Mutations in a nanobody modelled against a DUF1524 domain-containing protein

The target was a DUF1524 domain-containing protein from Actinomycetota.

Target sequence: MAAHTGYSRAKFSSGWGSIAQGDRTCDLRNYILTRDLTKITRKAYDWCLVATGDLKDPYTGKLIHFVRGVKTSNAVQIDHVVALSNAWGTGAQRISETSRYQLANDPLNLLAVDGPTNSSKSDKDASLFLPRVGYQCKYVARQLAVKKRYKLWVTSPEKSAMLRVLNTCPKQNLP

Starting nanobody, numbered sequentially along the chain: DVQLQASGGGSVQAGGSLRLSCVASQNVLYFYTMGWYRQVPGSQRERVALIWAGRTDYAGSVEGRFTISRDNAKNSIYLQMNNLKPEDSAVYYCRAQTVFSYWGQGTQVTVSS

The predicted pose of the binder on its target:
Amino acid sequence: MAAHTGYSRAKFSSGWGSIAQGDRTCDLRNYILTRDLTKITRKAYDWCLVATGDLKDPYTGKLIHFVRGVKTSNAVQIDHVVALSNAWGTGAQRISETSRYQLANDPLNLLAVDGPTNSSKSDKDASLFLPRVGYQCKYVARQLAVKKRYKLWVTSPEKSAMLRVLNTCPKQNLP
Amino acid sequence: DVQLQASGGGSVQAGGSLRLSCVASQNVLYFYTMGWYRQVPGSQRERVALIWAGRTDYAGSVEGRFTISRDNAKNSIYLQMNNLKPEDSAVYYCRAQTVFSYWGQGTQVTVSS
């Protein structure tokens, strides 16, 4: 693990980037909500804004009814599957600012999840946090795909945890 | 980083069909918005069809005639174009979209009357 000095989220991105959807440009949070939720509705005044939808939370398996609002939006959060702080300590401080921006805004590294579970995951790697058993193989494979794409390494405890999971799913491919 | 290779263009009579293919160099199509755009000389590229996470979007001029699809195992997207009209003649480009865009080289579609 490299030193964490100099880390801040601003080293990666100052908020969500934007991505085109049809004839519109939407922020990545709403893009990922559109990708990951079912039965979505949108705000009449701004098609990019997801108003409601259903999430089958990959981390817990719970069905979550997303409703946009000051007190309700945090029930579904967009997780960096490889947390930015972990990325910083495992090689992201060695890559360009452009690559860090891409990592923070890459849909491969973004997932709509249960808010409380995302808070508990925090910046933990696979040695300290794993989702429900039924998603662990996909979770580890996705983390490895992100780390490969951005030339990040895994620590020894992280590698051991990942191998334990992958031994249960020998046919799991990197996404 | 992502390289896209489009193919399948050609000449066809009005009412005919063509199928375009676009292969990506990396296994990333599942997570990105993928799409087809087209351009006639002197105009901007226009959206034809998009696909992301099981959702699709079509320009009104092609809806019901064109179908976008994705095969993650082959790292490919396709555009099935049916009931082609002369106004569908253009260079067709595939696009993989994150906060940056990756474009394929174009493939020419020509529809004769």

All structures and binding outcomes below are computational predictions, and none was measured.

The first variant, Ala53Phe in the nanobody's CDR2, was strongly favored by the calculation. Alanine had reached only target Arg35, whereas phenylalanine lay against target Tyr31, Thr34 and Arg35. The larger side chain probably covered a helical surface that a methyl group had left exposed. This variant became the running best.

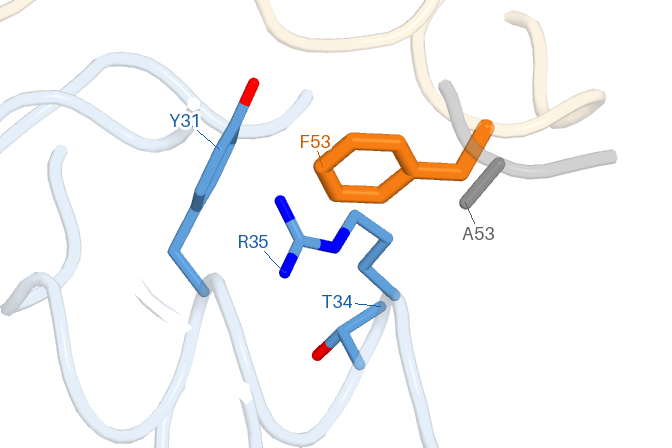
Ala53Phe beside target Tyr31, Thr34 and Arg35, with the old side chain gray, the new one orange and target residues blue. Here and below, any dashes link polar atoms that lie close in one sampled model; the text counts only contacts that most of the models share.

Asp57Lys, also in CDR2, left the ranking essentially unchanged. Aspartate had sat near the like charge of target Asp23, and lysine formed a salt bridge with that residue instead, as did nanobody Arg47. Exposed charge pairs compete with water, which may explain why better complementarity made so little difference. The mutation was not retained.

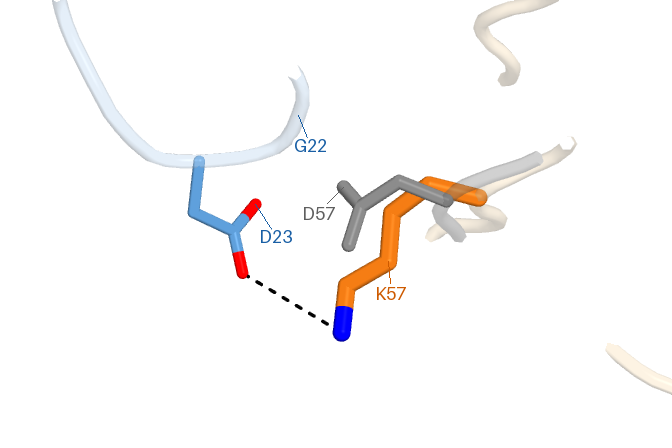
Asp57Lys with target Gly22 and Asp23.

Tyr32Arg in CDR1 produced a large predicted loss. Tyrosine had hydrogen-bonded to target Asp106 and Arg149 and rested against Pro107. The variant could not be docked reliably, so its contacts were unknown, but arginine would have removed the ring and might have brought positive charge close to target Arg149.

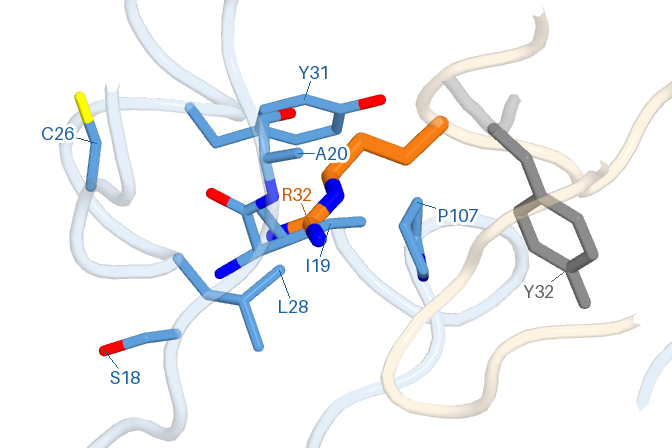
Tyr32Arg, laid onto the earlier design's pose, with target Leu28, Tyr31 and Pro107.

Phe31Tyr in CDR1, combined with Gly54Asp and Asp57Lys in CDR2, ranked higher than the running best. Nanobody Tyr31 kept the backbone hydrogen bond to target Tyr31 and the packing on Pro107, Leu108 and Pro175, though not on Arg142. Position 54 had no stable contact before or after, and Lys57 again replaced repulsion from target Asp23 with a salt bridge. No single mutation could be credited, and all three were carried forward.

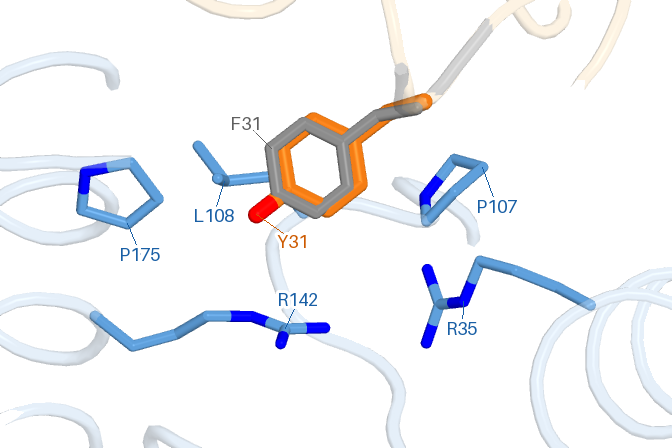
Phe31Tyr with target Pro107, Leu108, Arg142 and Pro175.

A variant with Tyr30Phe and Tyr32Trp in CDR1 and Tyr102Ser in CDR3 was strongly disfavored. Nanobody position 30 lost its contact with target Arg35, and the short serine no longer hydrogen-bonded to target Gln102. Tryptophan lay against target Asp106, Pro107 and Arg149 but lacked tyrosine's hydrogen bond to Asp106. Any of these losses could have contributed.

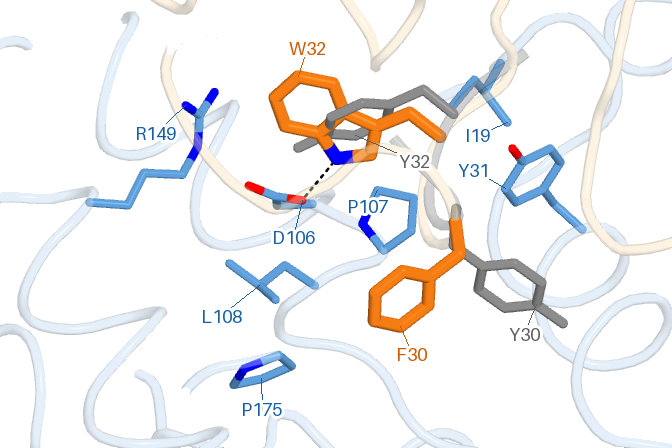
Tyr32Trp and Tyr30Phe with target Asp106, Pro107, Leu108 and Arg149.

Nanobody Tyr31Trp ranked level with the running best. The indole preserved tyrosine's contacts and also reached target Arg142, while nanobody Gln26 lost its hold on target Arg149 and Tyr30 its hold on Arg35. The site evidently had room for a larger ring, but with no net advantage, and tyrosine was kept.

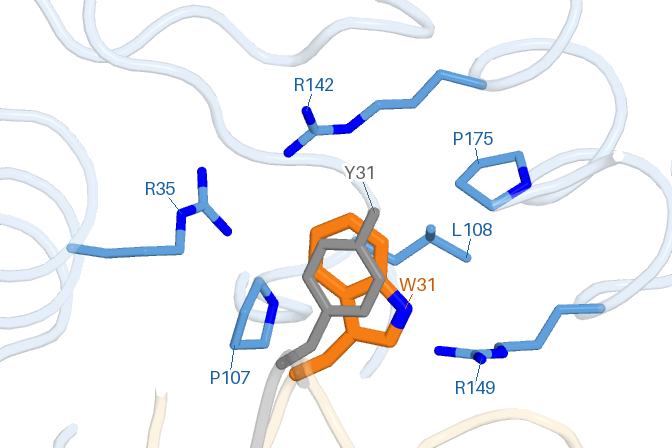
Tyr31Trp with target Pro107, Leu108, Arg142 and Pro175.

Combining nanobody Tyr31Arg, Tyr32Phe and Leu50Phe gave a predicted loss. Arg31 formed a salt bridge with target Asp106, but it gave up Pro107 and Pro175 and approached the like charge of Arg149. Phe32 stayed on target Pro107 without the hydroxyl needed to bond to Asp106. In CDR2, Phe50 covered target Gly22 and Asp23 as leucine had. The contacts pointed toward the CDR1 mutations, although this variant could not separate them.

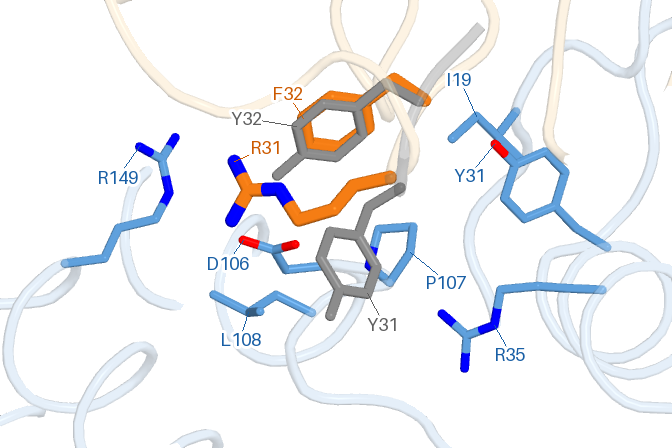
Tyr31Arg and Tyr32Phe with target Asp106, Pro107, Leu108 and Arg149.

Tyr30His, Arg55Leu and Phe100Tyr, one in each CDR, together ranked far lower. Previously, nanobody Tyr30 had touched target Arg35, Arg55 had been near the like charge of target Arg42, and Phe100 had lain against target Thr98 and Gln102. Leucine would have removed that repulsion, while the other mutations made packing residues more polar. No dependable binding geometry emerged, so the cause remained unresolved.

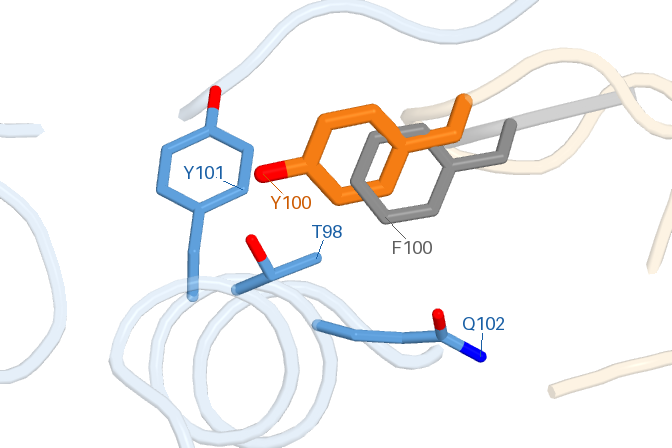
Phe100Tyr with target Thr98, Tyr101 and Gln102.

With nanobody Tyr31Asp, the calculation showed neither a clear gain nor a clear loss. Aspartate retained the backbone bond to target Tyr31 and contact with Pro107, let go of Leu108 and Pro175, and formed a salt bridge with Arg35. In this arginine-rich region, the charge pair plausibly made up for the missing ring. The running best was unchanged.

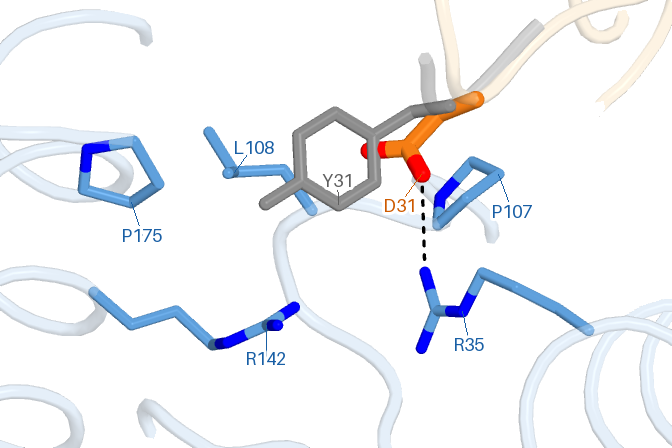
Tyr31Asp with target Arg35, Pro107, Leu108 and Pro175.

The nanobody reversion Tyr31Phe also ranked about the same and was not adopted. Phenylalanine reproduced the backbone bond and the packing on target Pro107, Leu108 and Pro175. The hydroxyl therefore seemed dispensable, suggesting that the earlier predicted gain owed more to Gly54Asp, alone or together with Asp57Lys.

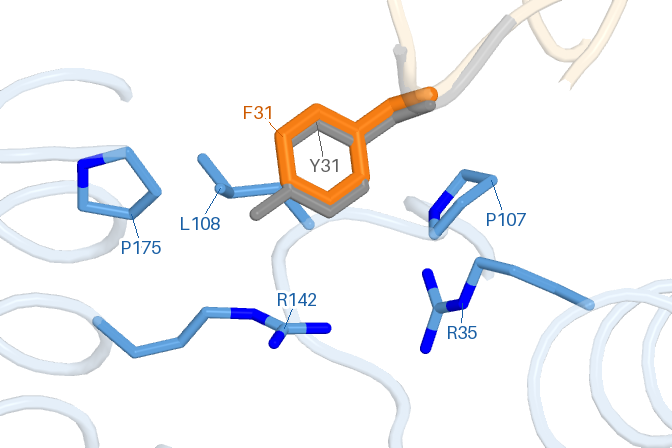
Tyr31Phe with target Pro107, Leu108, Arg142 and Pro175.

Thr33Asp in CDR1 was disfavored by the calculation. Threonine had nestled against target Ala20 and Gly22 and hydrogen-bonded to their backbone. The variant bound in a different modelled orientation, with aspartate hydrogen-bonded to target Tyr31 and paired with Arg35. A carboxylate cannot donate a hydrogen bond as a hydroxyl does, and the new contacts apparently did not make up for the original fit.

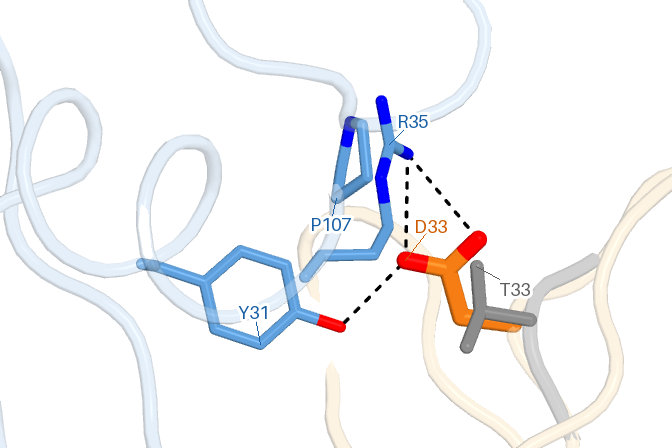
Thr33Asp, with the old binder laid onto the new pose, beside target Tyr31, Arg35 and Pro107.

Phe53Leu in CDR2 made no appreciable difference to the ranking. Leucine held target Arg35 but not Tyr31 or Thr34, and in CDR3 nanobody Thr98 gained a hydrogen bond to target Gln102. An aromatic ring thus appeared unnecessary if the side chain was hydrophobic and long enough. Phenylalanine stayed in the running best.

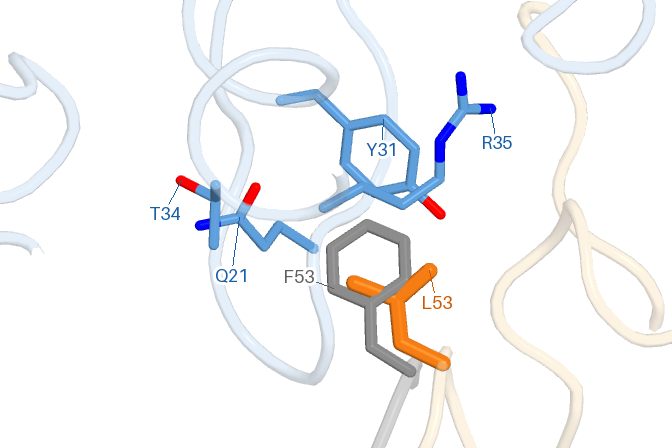
Phe53Leu with target Tyr31, Thr34 and Arg35.

Nanobody Tyr31Asp, Thr33Asp and Arg55Lys together brought a large predicted loss. The model found no trustworthy placement for this variant. The mutations removed the ring lying on target Pro107 and Leu108 and the hydroxyl bonded to the target backbone, while lysine kept the positive charge that had faced target Arg42. Thr33Asp had been disfavored alone and probably contributed, perhaps aggravated by a second acid nearby.

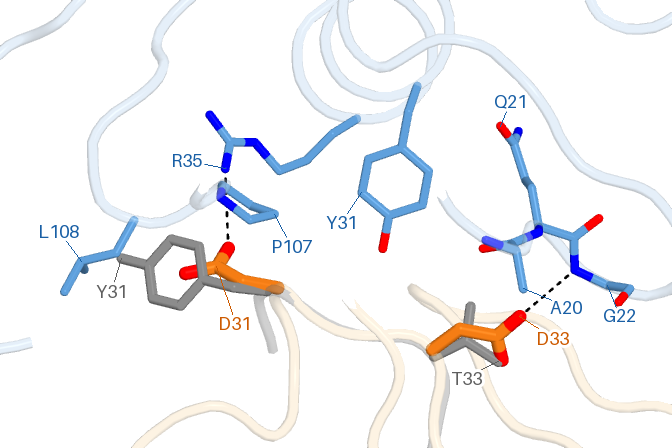
Tyr31Asp and Thr33Asp with target Ala20, Gly22, Arg35, Pro107 and Leu108.

Met34Val in CDR1 was favored by the calculation. Neither residue made a lasting contact with the target, but nanobody Tyr32 gained packing on target Asp106, Arg47 on target Asp23, and Thr98 a hydrogen bond to target Gln102. Position 34 usually points into a nanobody's core, so the compact, branched valine may have acted by adjusting the loops. This variant became the running best.

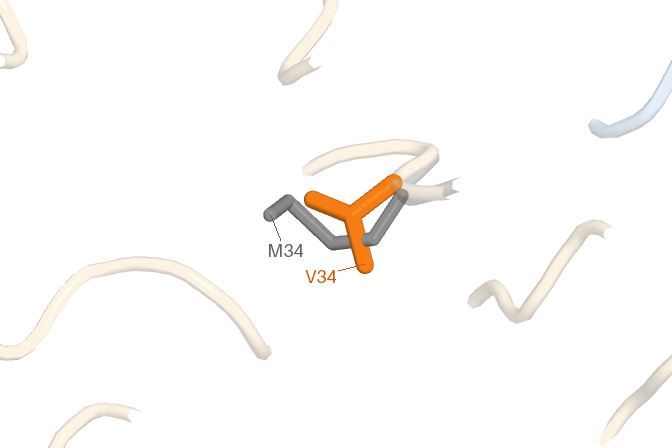
Met34Val, with no target residue close enough to be drawn.

Nanobody Tyr32Phe, now on its own, ranked far lower. The ring remained on target Pro107 but lost both the hydrogen bond and the packing with Asp106. Its neighbor Thr33 also shifted from target Gly22 toward target Tyr31. Because only a hydroxyl had been removed, the bond to Asp106 appeared to anchor this part of CDR1, consistent with the predicted losses of the other variants that replaced Tyr32.

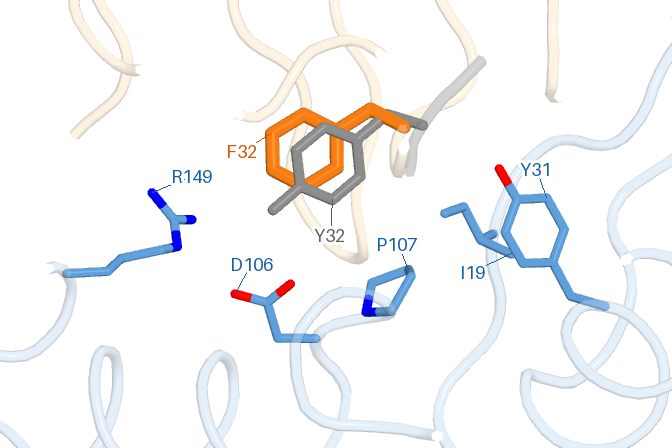
Tyr32Phe with target Tyr31, Asp106, Pro107 and Arg149.

The calculation strongly disfavored Phe53Val in CDR2. Valine kept contact with target Arg35 and lost Tyr31 and Thr34, and nanobody Gln26 lost its hydrogen bond to target Arg149. Leucine had surrendered the same contacts at position 53 without penalty, so these alone did not explain the result. Valine, like the original alanine, was probably too short to cover the surface well.

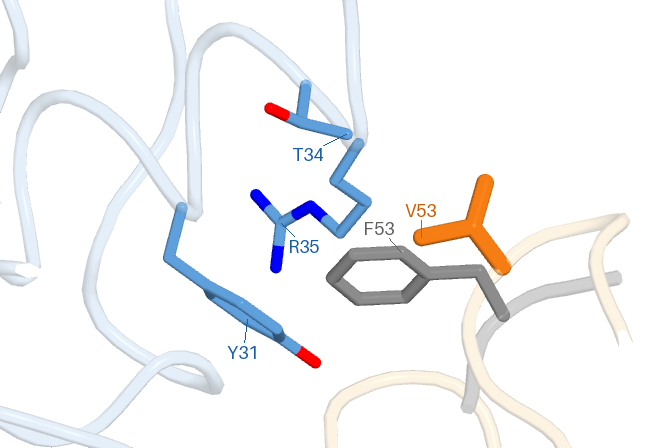
Phe53Val with target Tyr31, Thr34 and Arg35.

Nanobody Tyr31Met ranked lower than the running best. Methionine kept the backbone bond and the packing on target Pro107 and Leu108, but no longer reached Arg142. Hydrogen bonds from nanobody Gln26 to target Arg149 and from nanobody Thr98 to target Gln102 also disappeared. The flexible side chain offered neither a ring nor aspartate's salt bridge, which may be why it fared worse than those alternatives.

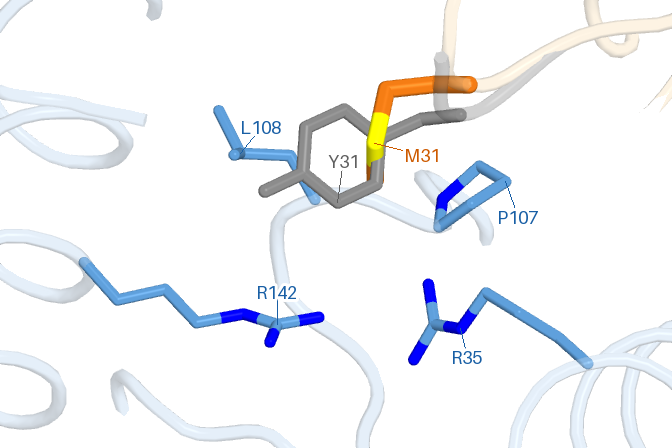
Tyr31Met with target Arg35, Pro107, Leu108 and Arg142.

Phe53Trp and Arg55Ile in CDR2, with Thr98Arg in CDR3, led to a large predicted loss. The complex was too uncertain for new contacts to be assigned. Tryptophan enlarged the ring that had fitted target Tyr31, Thr34 and Arg35, isoleucine removed the charge near target Arg42, and a long arginine replaced the threonine bonded to target Gln102. Crowding was possible, but no mutation could be singled out.

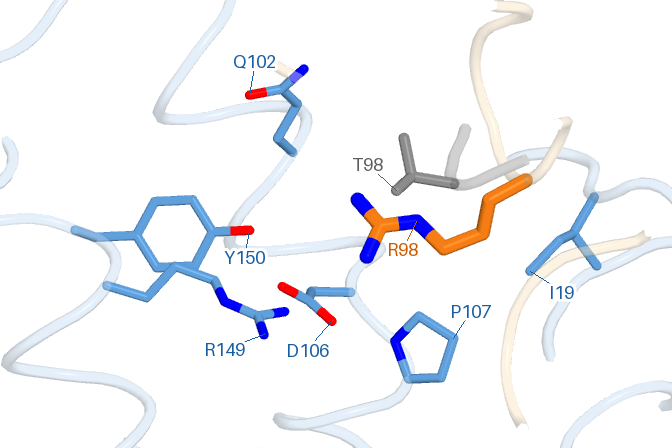
Thr98Arg with target Gln102, Asp106, Pro107 and Arg149.

The best design overall carried Phe31Tyr, Met34Val, Ala53Phe, Gly54Asp and Asp57Lys. It ranked far higher than the starting nanobody, and its interface was predicted with confidence.

Final sequence: DVQLQASGGGSVQAGGSLRLSCVASQNVLYYYTVGWYRQVPGSQRERVALIWFDRTKYAGSVEGRFTISRDNAKNSIYLQMNNLKPEDSAVYYCRAQTVFSYWGQGTQVTVSS

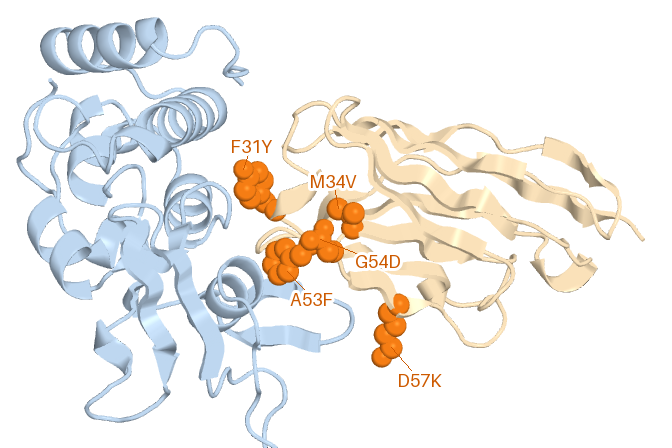
The whole final complex, with the target pale blue, the nanobody pale orange and side chains that differ from the start as orange spheres.

Against this target, the predictions most clearly favored tyrosine at nanobody position 32, with its ring on target Pro107 and its hydroxyl bonded to Asp106, and a sizeable hydrophobic residue at position 53, either phenylalanine or leucine, against target Arg35. They preferred threonine to aspartate at position 33, beside the backbone of target Ala20 and Gly22, and valine to methionine at position 34, which lay outside the interface. Position 31 accepted any of the aromatic residues tried over target Pro107 and Leu108, or an aspartate paired with Arg35.

Nanobody Lys57 complemented target Asp23 but was favored only in a combination that included Asp54. In CDR3, Thr98, Val99, Phe100 and Tyr102 gathered around target Gln102, though none was tested singly. The calculation argued against removing the hydroxyl at nanobody position 32, shortening position 53 to valine or alanine, and placing methionine at 31 or aspartate at 33. New salt bridges did not by themselves bring a predicted gain, so the advantage appeared to lie in close packing with the anchoring hydrogen bonds intact.